# Reviewing a nanobody against the Bradyrhizobium PNKP phosphatase domain

An arginine on one of the target's strands was the most distinctive residue of this site, with several residues of the nanobody's CDR3 gathered around it. The target was a polynucleotide kinase PNKP phosphatase domain-containing protein from Bradyrhizobium, possibly a single domain of it. All complexes here were modelled, and all binding outcomes are predictions, not measurements.

Target sequence: MTDCYVFDIDGTIADCSHRIHHIEKKDWRSFFAACGDDAPIPHIIGLAQDLYRSGRCVVYVSGRSDECSAETEGWLDTHKLPVGPIYMRKAGDHRPDNLVKGELLAKVVADGYRPIMAFDDRNQVVKMWRENGIPCAQVADGDF

Starting nanobody (VHH): EVQLVESGGGLVQAGGSLRLSCVASGIDLRNGFMAWYRQPPGNERDWVATILAKGTYYADSVKGRFTVSRDNAKNTLYLQMNSLEPEDTATYYCWDFVNNIWGQGTLVTVSS

Folding the sequences together gives this model.
């Protein structure tokens, strides 16, 4: 097992505020299609970069639909995020974030990683990490 | 000390069933994040199933045939294995996430 640090994407390293209006219209396709244009959140990206430079393993666990996996990979590269595995919501999966990320956590472990800390913003997901014995730094108010 | 001890392995015919047990001592498995892995002869250790505080998850190769559960009163993790196939032949290990410890393994042999 390889110890790793888990980073959420939306609201943690990427500012998705410019595309939130699509969710208000229940237009999830447009919401995910615009994810390549998110502004970076520099201080959290800097933390991930510092962990990686110190020899730590960084893993991404996101509620983003894997319909936008190419855009997400491109975004991470553009903003100099550490190279690491990316786990995403399967297209067509509309379950709440905490249930999706619980399943993704099981996949992270299946791939031989042991998450020792997570960074996330949403209350329901922070609770999911902590319930499973994973310390979680809640990086912003996430009552969504 | 902290230990995980697997049992319930053995020889079984294809299509048969076994229930594996993993008894923990020195730790409390209550709501614990636990997993089952298996190592086929001459191969690397593969993930089988995970149990979280909420939810159970399975490898595609065992989905629908295997069920992970726990009994908090007995501090025991279970793997119910149904419709066993020869490719299920392996040494089965339980793993505790919080302490990062493994059991010694129990051998399951499925004959055709």
């Amino acid at each position: 097992m390889t110890d790793c640090y888990v980073f959420d994407i939306d609201g943690t390293i990427a500012d998705c505020s410019h595309r939130i209006h699509h969710i208000e219209k229940k237009d999830w396709r447009s919401f995910f299609a615009a994810c390549g244009d998110d502004a970076p959140i520099p201080h959290i990206i800097g933390l991930a970069q510092d962990l990686y430079r110190s020899g730590r393993c960084v893993v991404y666990v996101s509620g983003r639909s894997d319909e936008c996996s190419a855009e997400t990979e491109g975004w991470l590269d553009t903003h100099k995020l550490p190279v690491g595995p990316i786990y995403m919501r399967k297209a067509g999966d509309h379950r709440p974030d905490n249930l999706v990320k619980g399943e993704l956590l099981a996949k992270v472990v299946a791939d031989g990683y042991r998450p020792i800390m997570a960074f996330d913003d949403r209350n329901q997901v922070v609770k999911m990490w902590r319930e499973n014995g994973i310390p979680c730094a809640q990086v912003a108010d996430g009552d969504f | 000390e902290v230990q995980l001890v697997e049992s319930g392995g053995g020889l079984v015919q294809a299509g048969g069933s076994l229930r594996l047990s993993c008894v923990a001592s020195g730790i409390d498995l209550r709501n614990g994040f636990m997993a089952w892995y298996r190592q086929p002869p001459g191969n690397e250790r593969d993930w089988v199933a995970t149990i979280l505080a909420k939810g159970t998850y399975y490898a595609d190769s065992v989905k629908g045939r295997f069920t992970v559960s726990r009994d908090n009163a007995k501090n025991t993790l279970y793997l119910q294995m149904n419709s066993l196939e020869p490719e299920d032949t392996a040494t089965y290990y339980c793993w505790d996430f919080v302490n990062n410890i493994w059991g010694q393994g129990t051998l399951v042999t499925v004959s055709s």

Numbering runs sequentially along each chain and follows no antibody scheme. Besides that arginine, Arg114, the site included a helical face of the target from Gly102 to Ala110, covered by CDR1, CDR2 and framework residues, and the stretch from Glu131 to Ile134, where a helix gives way to a loop. Each substitution was made on, and compared with, the best design so far, called the template.

## Trial 1: F97L

The binder's Phe97, in CDR3, lay against the target's Arg114, Pro115 and Ile134, and its backbone hydrogen-bonded to Arg114. With leucine there, the modelled interface improved, and F97L entered the template.

Leu97 kept the hydrogen bond and packed only on Ile134, while the binder's Val98 gained contact with the target's Gly133. The smaller side chain may have let CDR3 settle against the target loop.

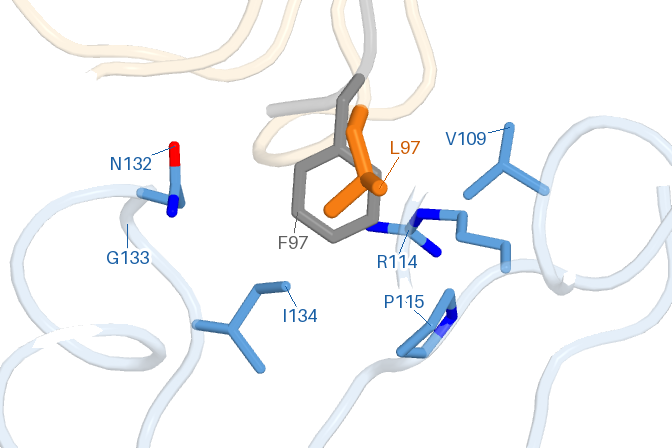
F97L near Arg114, Pro115 and Ile134, with the old side chain gray, the new one orange and target residues blue. Only one of the repeated predictions is pictured each time, with dashes for its possible hydrogen bonds; the text counts only contacts that most of the models share.

## Trial 2: K54R

Lys54 in CDR2 formed a salt bridge with the target's Glu131. Substituting arginine left the modelled interface about the same, so lysine stayed.

Arg54 kept the bridge and added packing on Glu131, but came close to the target's Lys127. Repulsion between these positive charges may have offset any gain.

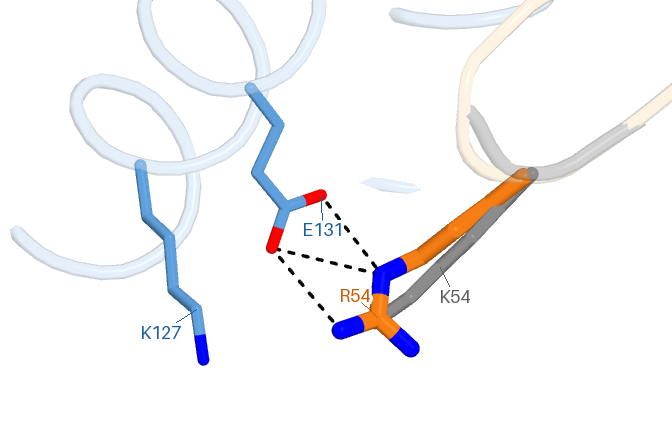
K54R with the target's Lys127 and Glu131.

## Trial 3: N100V

Asn100 in CDR3 rested against the target's Arg114. When it became valine, the modelled interface deteriorated sharply, and the substitution was dropped.

Val100 still touched Arg114, and the binder's Leu97 now did too, but Lys54 lost its bridge to the target's Glu131. A nonpolar side chain may be a poor neighbour for the charged arginine.

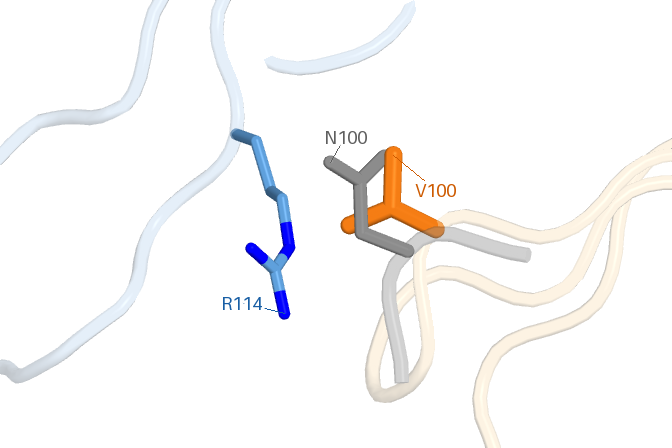
N100V beside the target's Arg114.

## Trial 4: Y57N

In the template, Tyr57 of CDR2 covered Glu103 and Ala106 on the target helix. The modelled interface deteriorated with asparagine in its place, and tyrosine was retained.

Asn57 reached only Ala106. A short amide probably could not replace the broad surface that the ring laid on the helix.

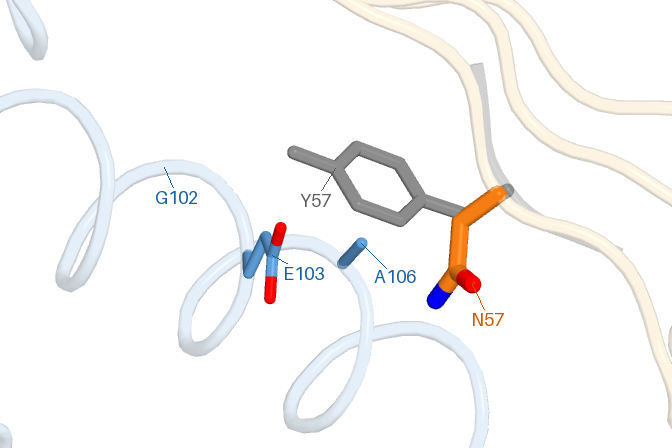
Y57N with the target's Gly102, Glu103 and Ala106.

## Trial 5: N100F

Phenylalanine replaced Asn100, the CDR3 residue leaning on the target's Arg114. A large deterioration of the modelled interface followed, and the template was unchanged.

Phe100 packed on Arg114, but the backbone hydrogen bond from the binder's Val98 to that arginine disappeared, as did the Lys54 salt bridge. Like valine, the ring removed polarity, and its bulk may also have disturbed CDR3.

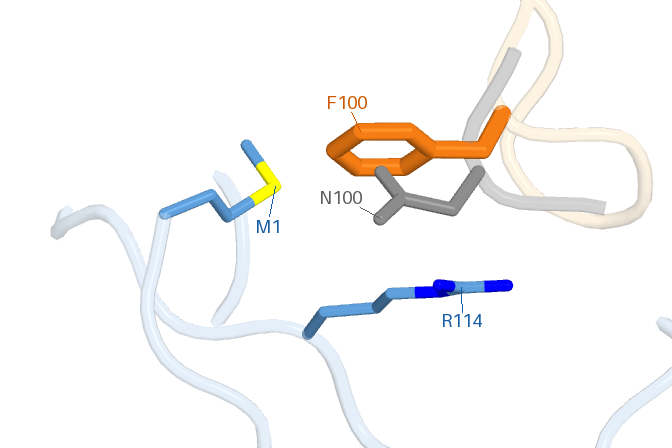
N100F near the target's Met1 and Arg114.

## Trial 6: N100E

This substitution put glutamate where the binder's Asn100 met the target's Arg114. The modelled interface deteriorated, so Asn100 remained.

Glu100 formed a salt bridge with Arg114 but also approached the target's Asp3. Repulsion from that acid, along with the cost of stripping water from a charge, may have outweighed the bridge.

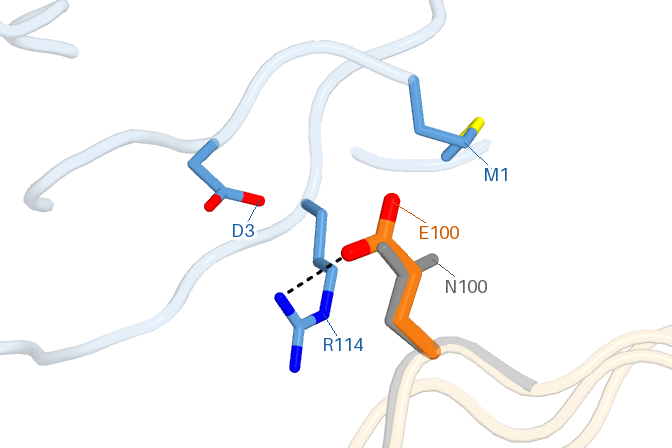
N100E with the target's Met1, Asp3 and Arg114.

## Trial 7: L52V

Leu52 in CDR2 nestled against the target's Gly102, Leu105 and Asn132. Shortening it to valine made the modelled interface deteriorate severely, and leucine was kept.

Val52 only grazed Asn132, and the nearby Lys54 lost its salt bridge. Valine was apparently too short to reach the helix.

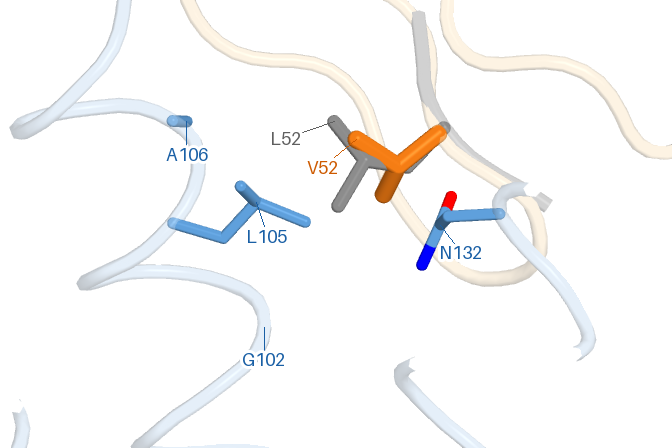
L52V with the target's Gly102, Leu105, Ala106 and Asn132.

## Trial 8: Y57K

The binder's Tyr57, lying over the target's Glu103 and Ala106, was changed to lysine. The modelled interface deteriorated greatly, and the substitution was discarded.

Lys57 touched Ala106 and made no salt bridge with Glu103. Elsewhere the binder gained packing through Phe33, Tyr37 and Thr50, but lost the Lys54 bridge, Trp95's contact with the target's Val109 and Leu97's with Ile134. Such scattered changes suggest that the ring had helped to orient the whole nanobody.

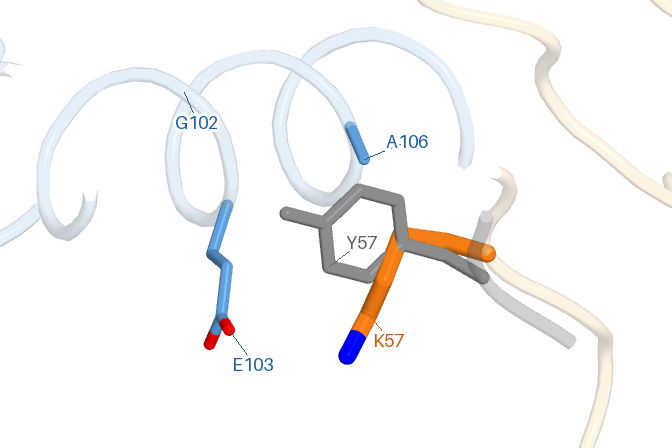
Y57K near the target's Gly102, Glu103 and Ala106.

## Trial 9: L52F

Phenylalanine took the place of the binder's Leu52, which contacted the target's Gly102, Leu105 and Asn132. There was little change in the modelled interface, and Leu52 stayed.

Phe52 lay on Gly102, Glu103 and Ala106, while the binder's Tyr57 shifted from Glu103 to the target's Lys107 and Ala110. Unlike valine, the ring kept the helix covered, which may explain the tolerance. The Lys54 bridge vanished here too, so its loss alone was unlikely to explain the earlier declines.

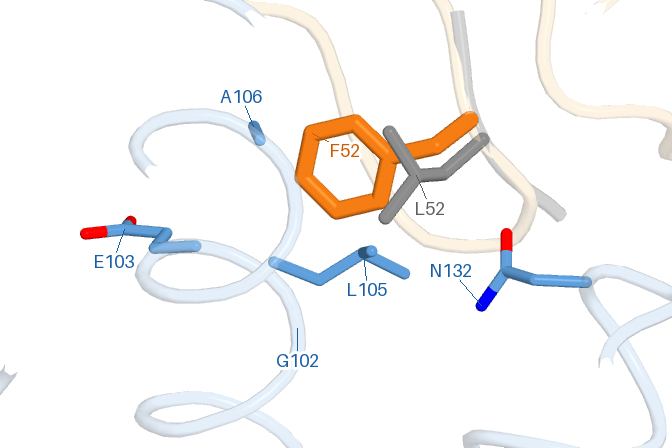
L52F with the target's Gly102, Glu103, Leu105, Ala106 and Asn132.

## Trial 10: F33V

Phe33 in CDR1 pressed on the target's Leu105, Ala106 and Val109. The modelled interface improved with valine, and F33V joined F97L in the template.

Val33 left the helix and packed on the target's Asn132, which the binder's Leu52 no longer touched. The framework's Tyr37 and Trp102 gained contact with the target's Met1, and Leu97 with Arg114. Removing the ring may have allowed the nanobody to sit more closely.

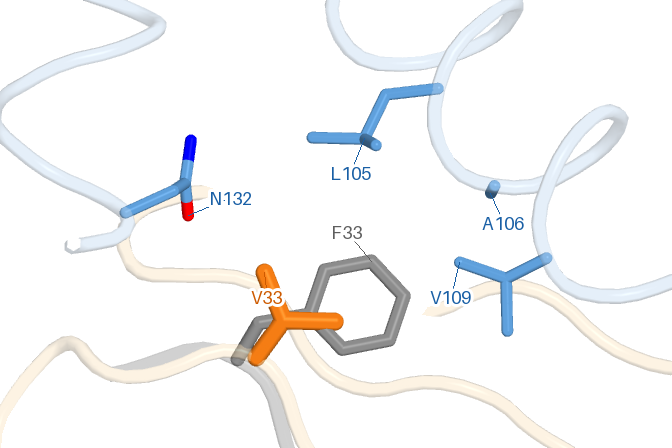
F33V with the target's Leu105, Ala106, Val109 and Asn132.

## Trial 11: A35I

Ala35 in CDR1 made only glancing contact with the target's Val109. Enlarging it to isoleucine caused the modelled interface to deteriorate, so alanine remained.

Ile35 packed on Val109, but the binder's Trp95 lost that same residue and Trp102 lost the target's Met1. The added bulk seems to have displaced useful packing.

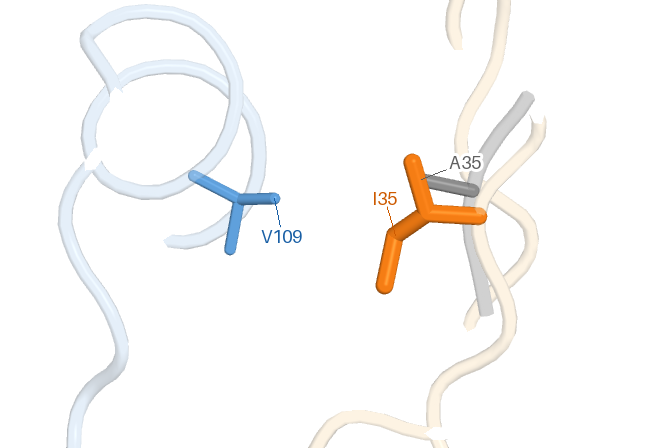
A35I facing the target's Val109.

## Trial 12: L97R

The binder's Leu97 now touched the target's Arg114 and Ile134, with its backbone still bonded to Arg114. With arginine at this position the modelled interface held about level, and leucine was kept.

Arg97 preserved that bond and the Ile134 contact, and added hydrogen bonds to the target backbone at Pro115 and Gly133. These gains were perhaps cancelled by the like charge of Arg114 and the loss of the binder's Val98 contact with Gly133.

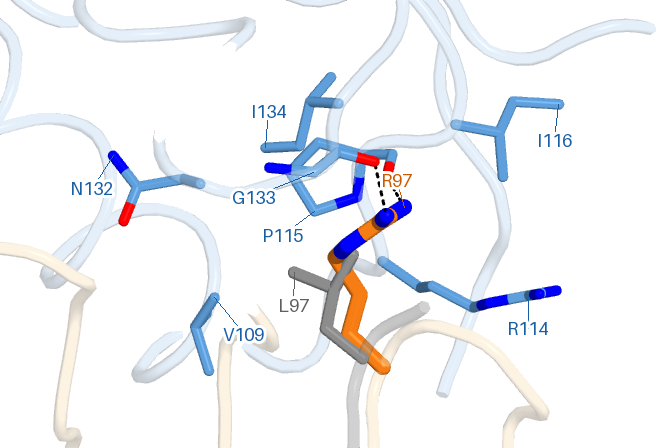
L97R among the target's Arg114, Pro115, Gly133 and Ile134.

## Trial 13: V33T

Val33 of CDR1, resting on the target's Asn132, became threonine. The modelled interface was essentially unchanged, and valine stayed.

Thr33 hydrogen-bonded to the backbone of Asn132 through both its side chain and its main chain, and the binder's Leu52 regained contact there. The two residues are similar in shape, so size probably mattered more than polarity.

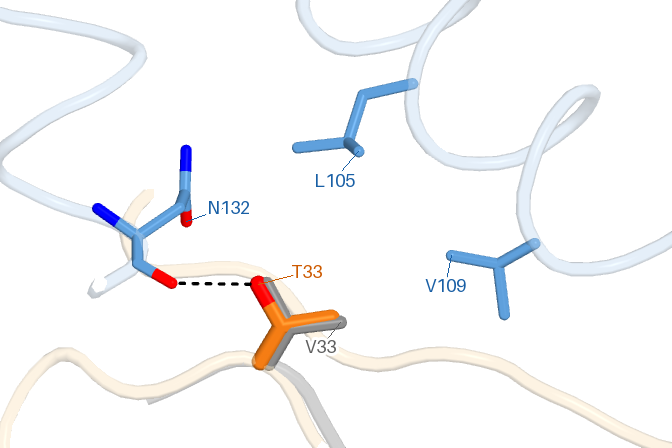
V33T with the target's Leu105, Val109 and Asn132.

## Trial 14: L97W

Tryptophan replaced the binder's Leu97, next to the target's Arg114 and Ile134. The result was a deterioration of the modelled interface, and the template kept leucine.

Trp97 spread over Arg114, Pro115, Gly133, Ile134 and Pro135 and hydrogen-bonded to the Pro115 backbone. The binder's Asn100 gained a hydrogen bond to the backbone of the target's Met1, while Val98 lost Gly133. These richer contacts did not explain the decline, although phenylalanine had also trailed leucine, suggesting that rigid rings fit poorly.

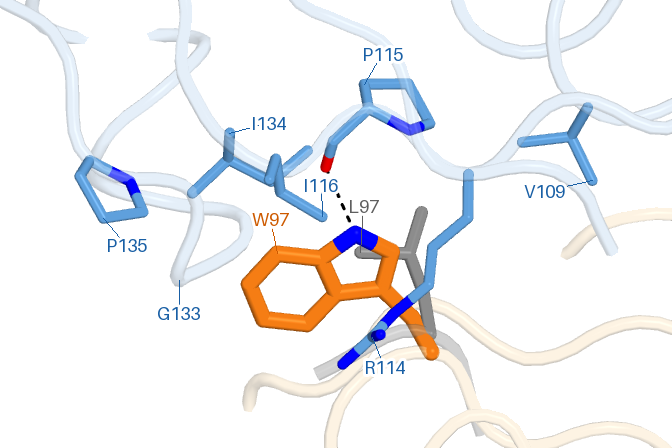
L97W with the target's Arg114, Pro115, Gly133, Ile134 and Pro135.

## Trial 15: N100R

The binder's Asn100, in contact with the target's Arg114, was exchanged for arginine. The modelled interface deteriorated, and asparagine was retained.

Arg100 formed a salt bridge with the target's Asp3 but packed against the like-charged Arg114, mirroring glutamate. Either charge apparently met a repelling neighbour, which would favour a neutral polar residue.

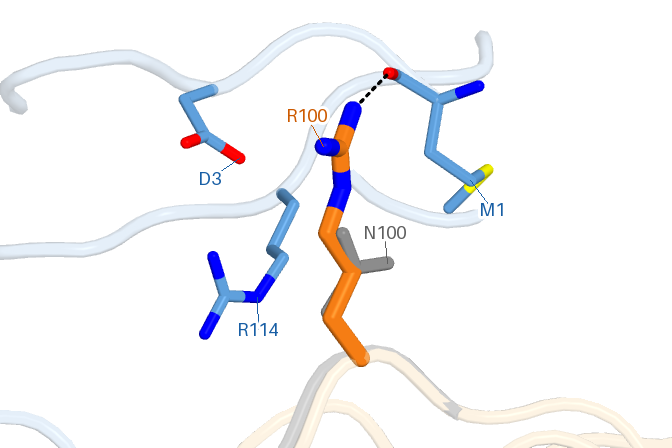
N100R near the target's Met1, Asp3 and Arg114.

## Trial 16: N31D

Asn31 in CDR1 only brushed the target's Glu131 and Asn132. Aspartate made no appreciable difference to the modelled interface and was not adopted.

Asp31 was equally peripheral, probably too loosely engaged for its charge to matter.

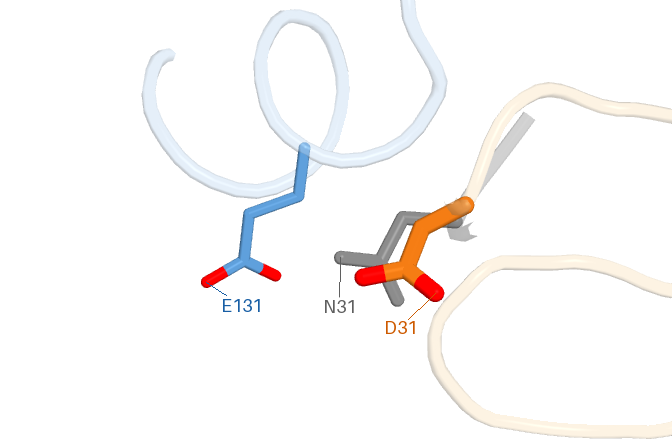
N31D near the target's Glu131.

## Trial 17: V98P

Val98 in CDR3 touched the target's Gly133 and hydrogen-bonded through its backbone to Arg114. After a change to proline, the modelled interface stayed much as it was, and valine remained.

Pro98 kept both interactions, consistent with a bond made through the carbonyl oxygen, since proline has no backbone NH. The binder's Lys54 bridge and Trp95's contact with the target's Val109 were lost without evident cost.

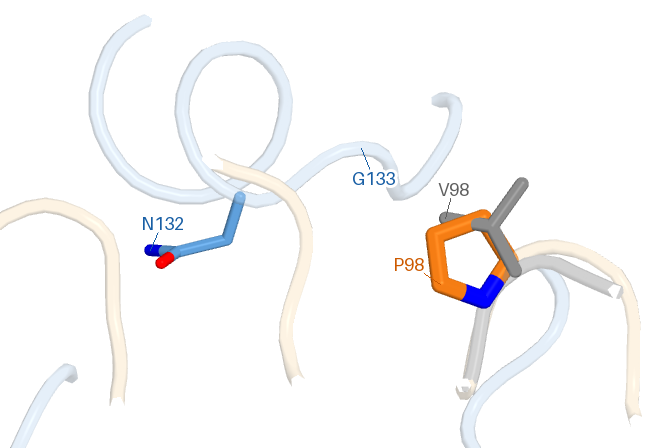
V98P with the target's Asn132 and Gly133.

## The resulting design

The best design carried F33V and F97L, each replacing a phenylalanine with a smaller aliphatic residue. Its modelled interface was greatly improved over the start and was predicted with confidence.

Final nanobody: EVQLVESGGGLVQAGGSLRLSCVASGIDLRNGVMAWYRQPPGNERDWVATILAKGTYYADSVKGRFTVSRDNAKNTLYLQMNSLEPEDTATYYCWDLVNNIWGQGTLVTVSS

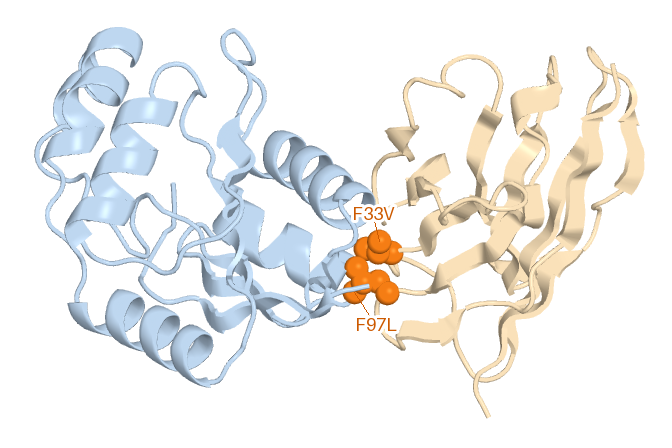
The whole final complex, with the target pale blue, the binder pale orange and the side chains that differ from the start as orange spheres.

## What this target wants from a binder

Around the target's Arg114, the predictions favoured backbone hydrogen bonds from binder positions 97 and 98. Position 97 suited a flexible, non-aromatic side chain reaching the target's Ile134, either leucine or arginine. Position 100, beside the target's Arg114 and Asp3, did best with small, neutral, polar asparagine.

On the target helix, they favoured tyrosine at binder position 57 and a hydrophobic residue with enough reach at 52, leucine or phenylalanine. Position 33 suited compact valine or threonine against the target's Asn132, and position 35 did better left small. Lysine or arginine at 54 paired with the target's Glu131, though that bridge appeared dispensable. The binder's Tyr37, Trp47, Ala53, Trp95 and Trp102 also contributed contacts but were never varied.

The predictions argued against aromatic rings at binder positions 33 and 97, extra bulk at 35, shortening 52, replacing the ring at 57, and charged or especially hydrophobic residues at 100. Added contacts and salt bridges were no guarantee of better predicted binding.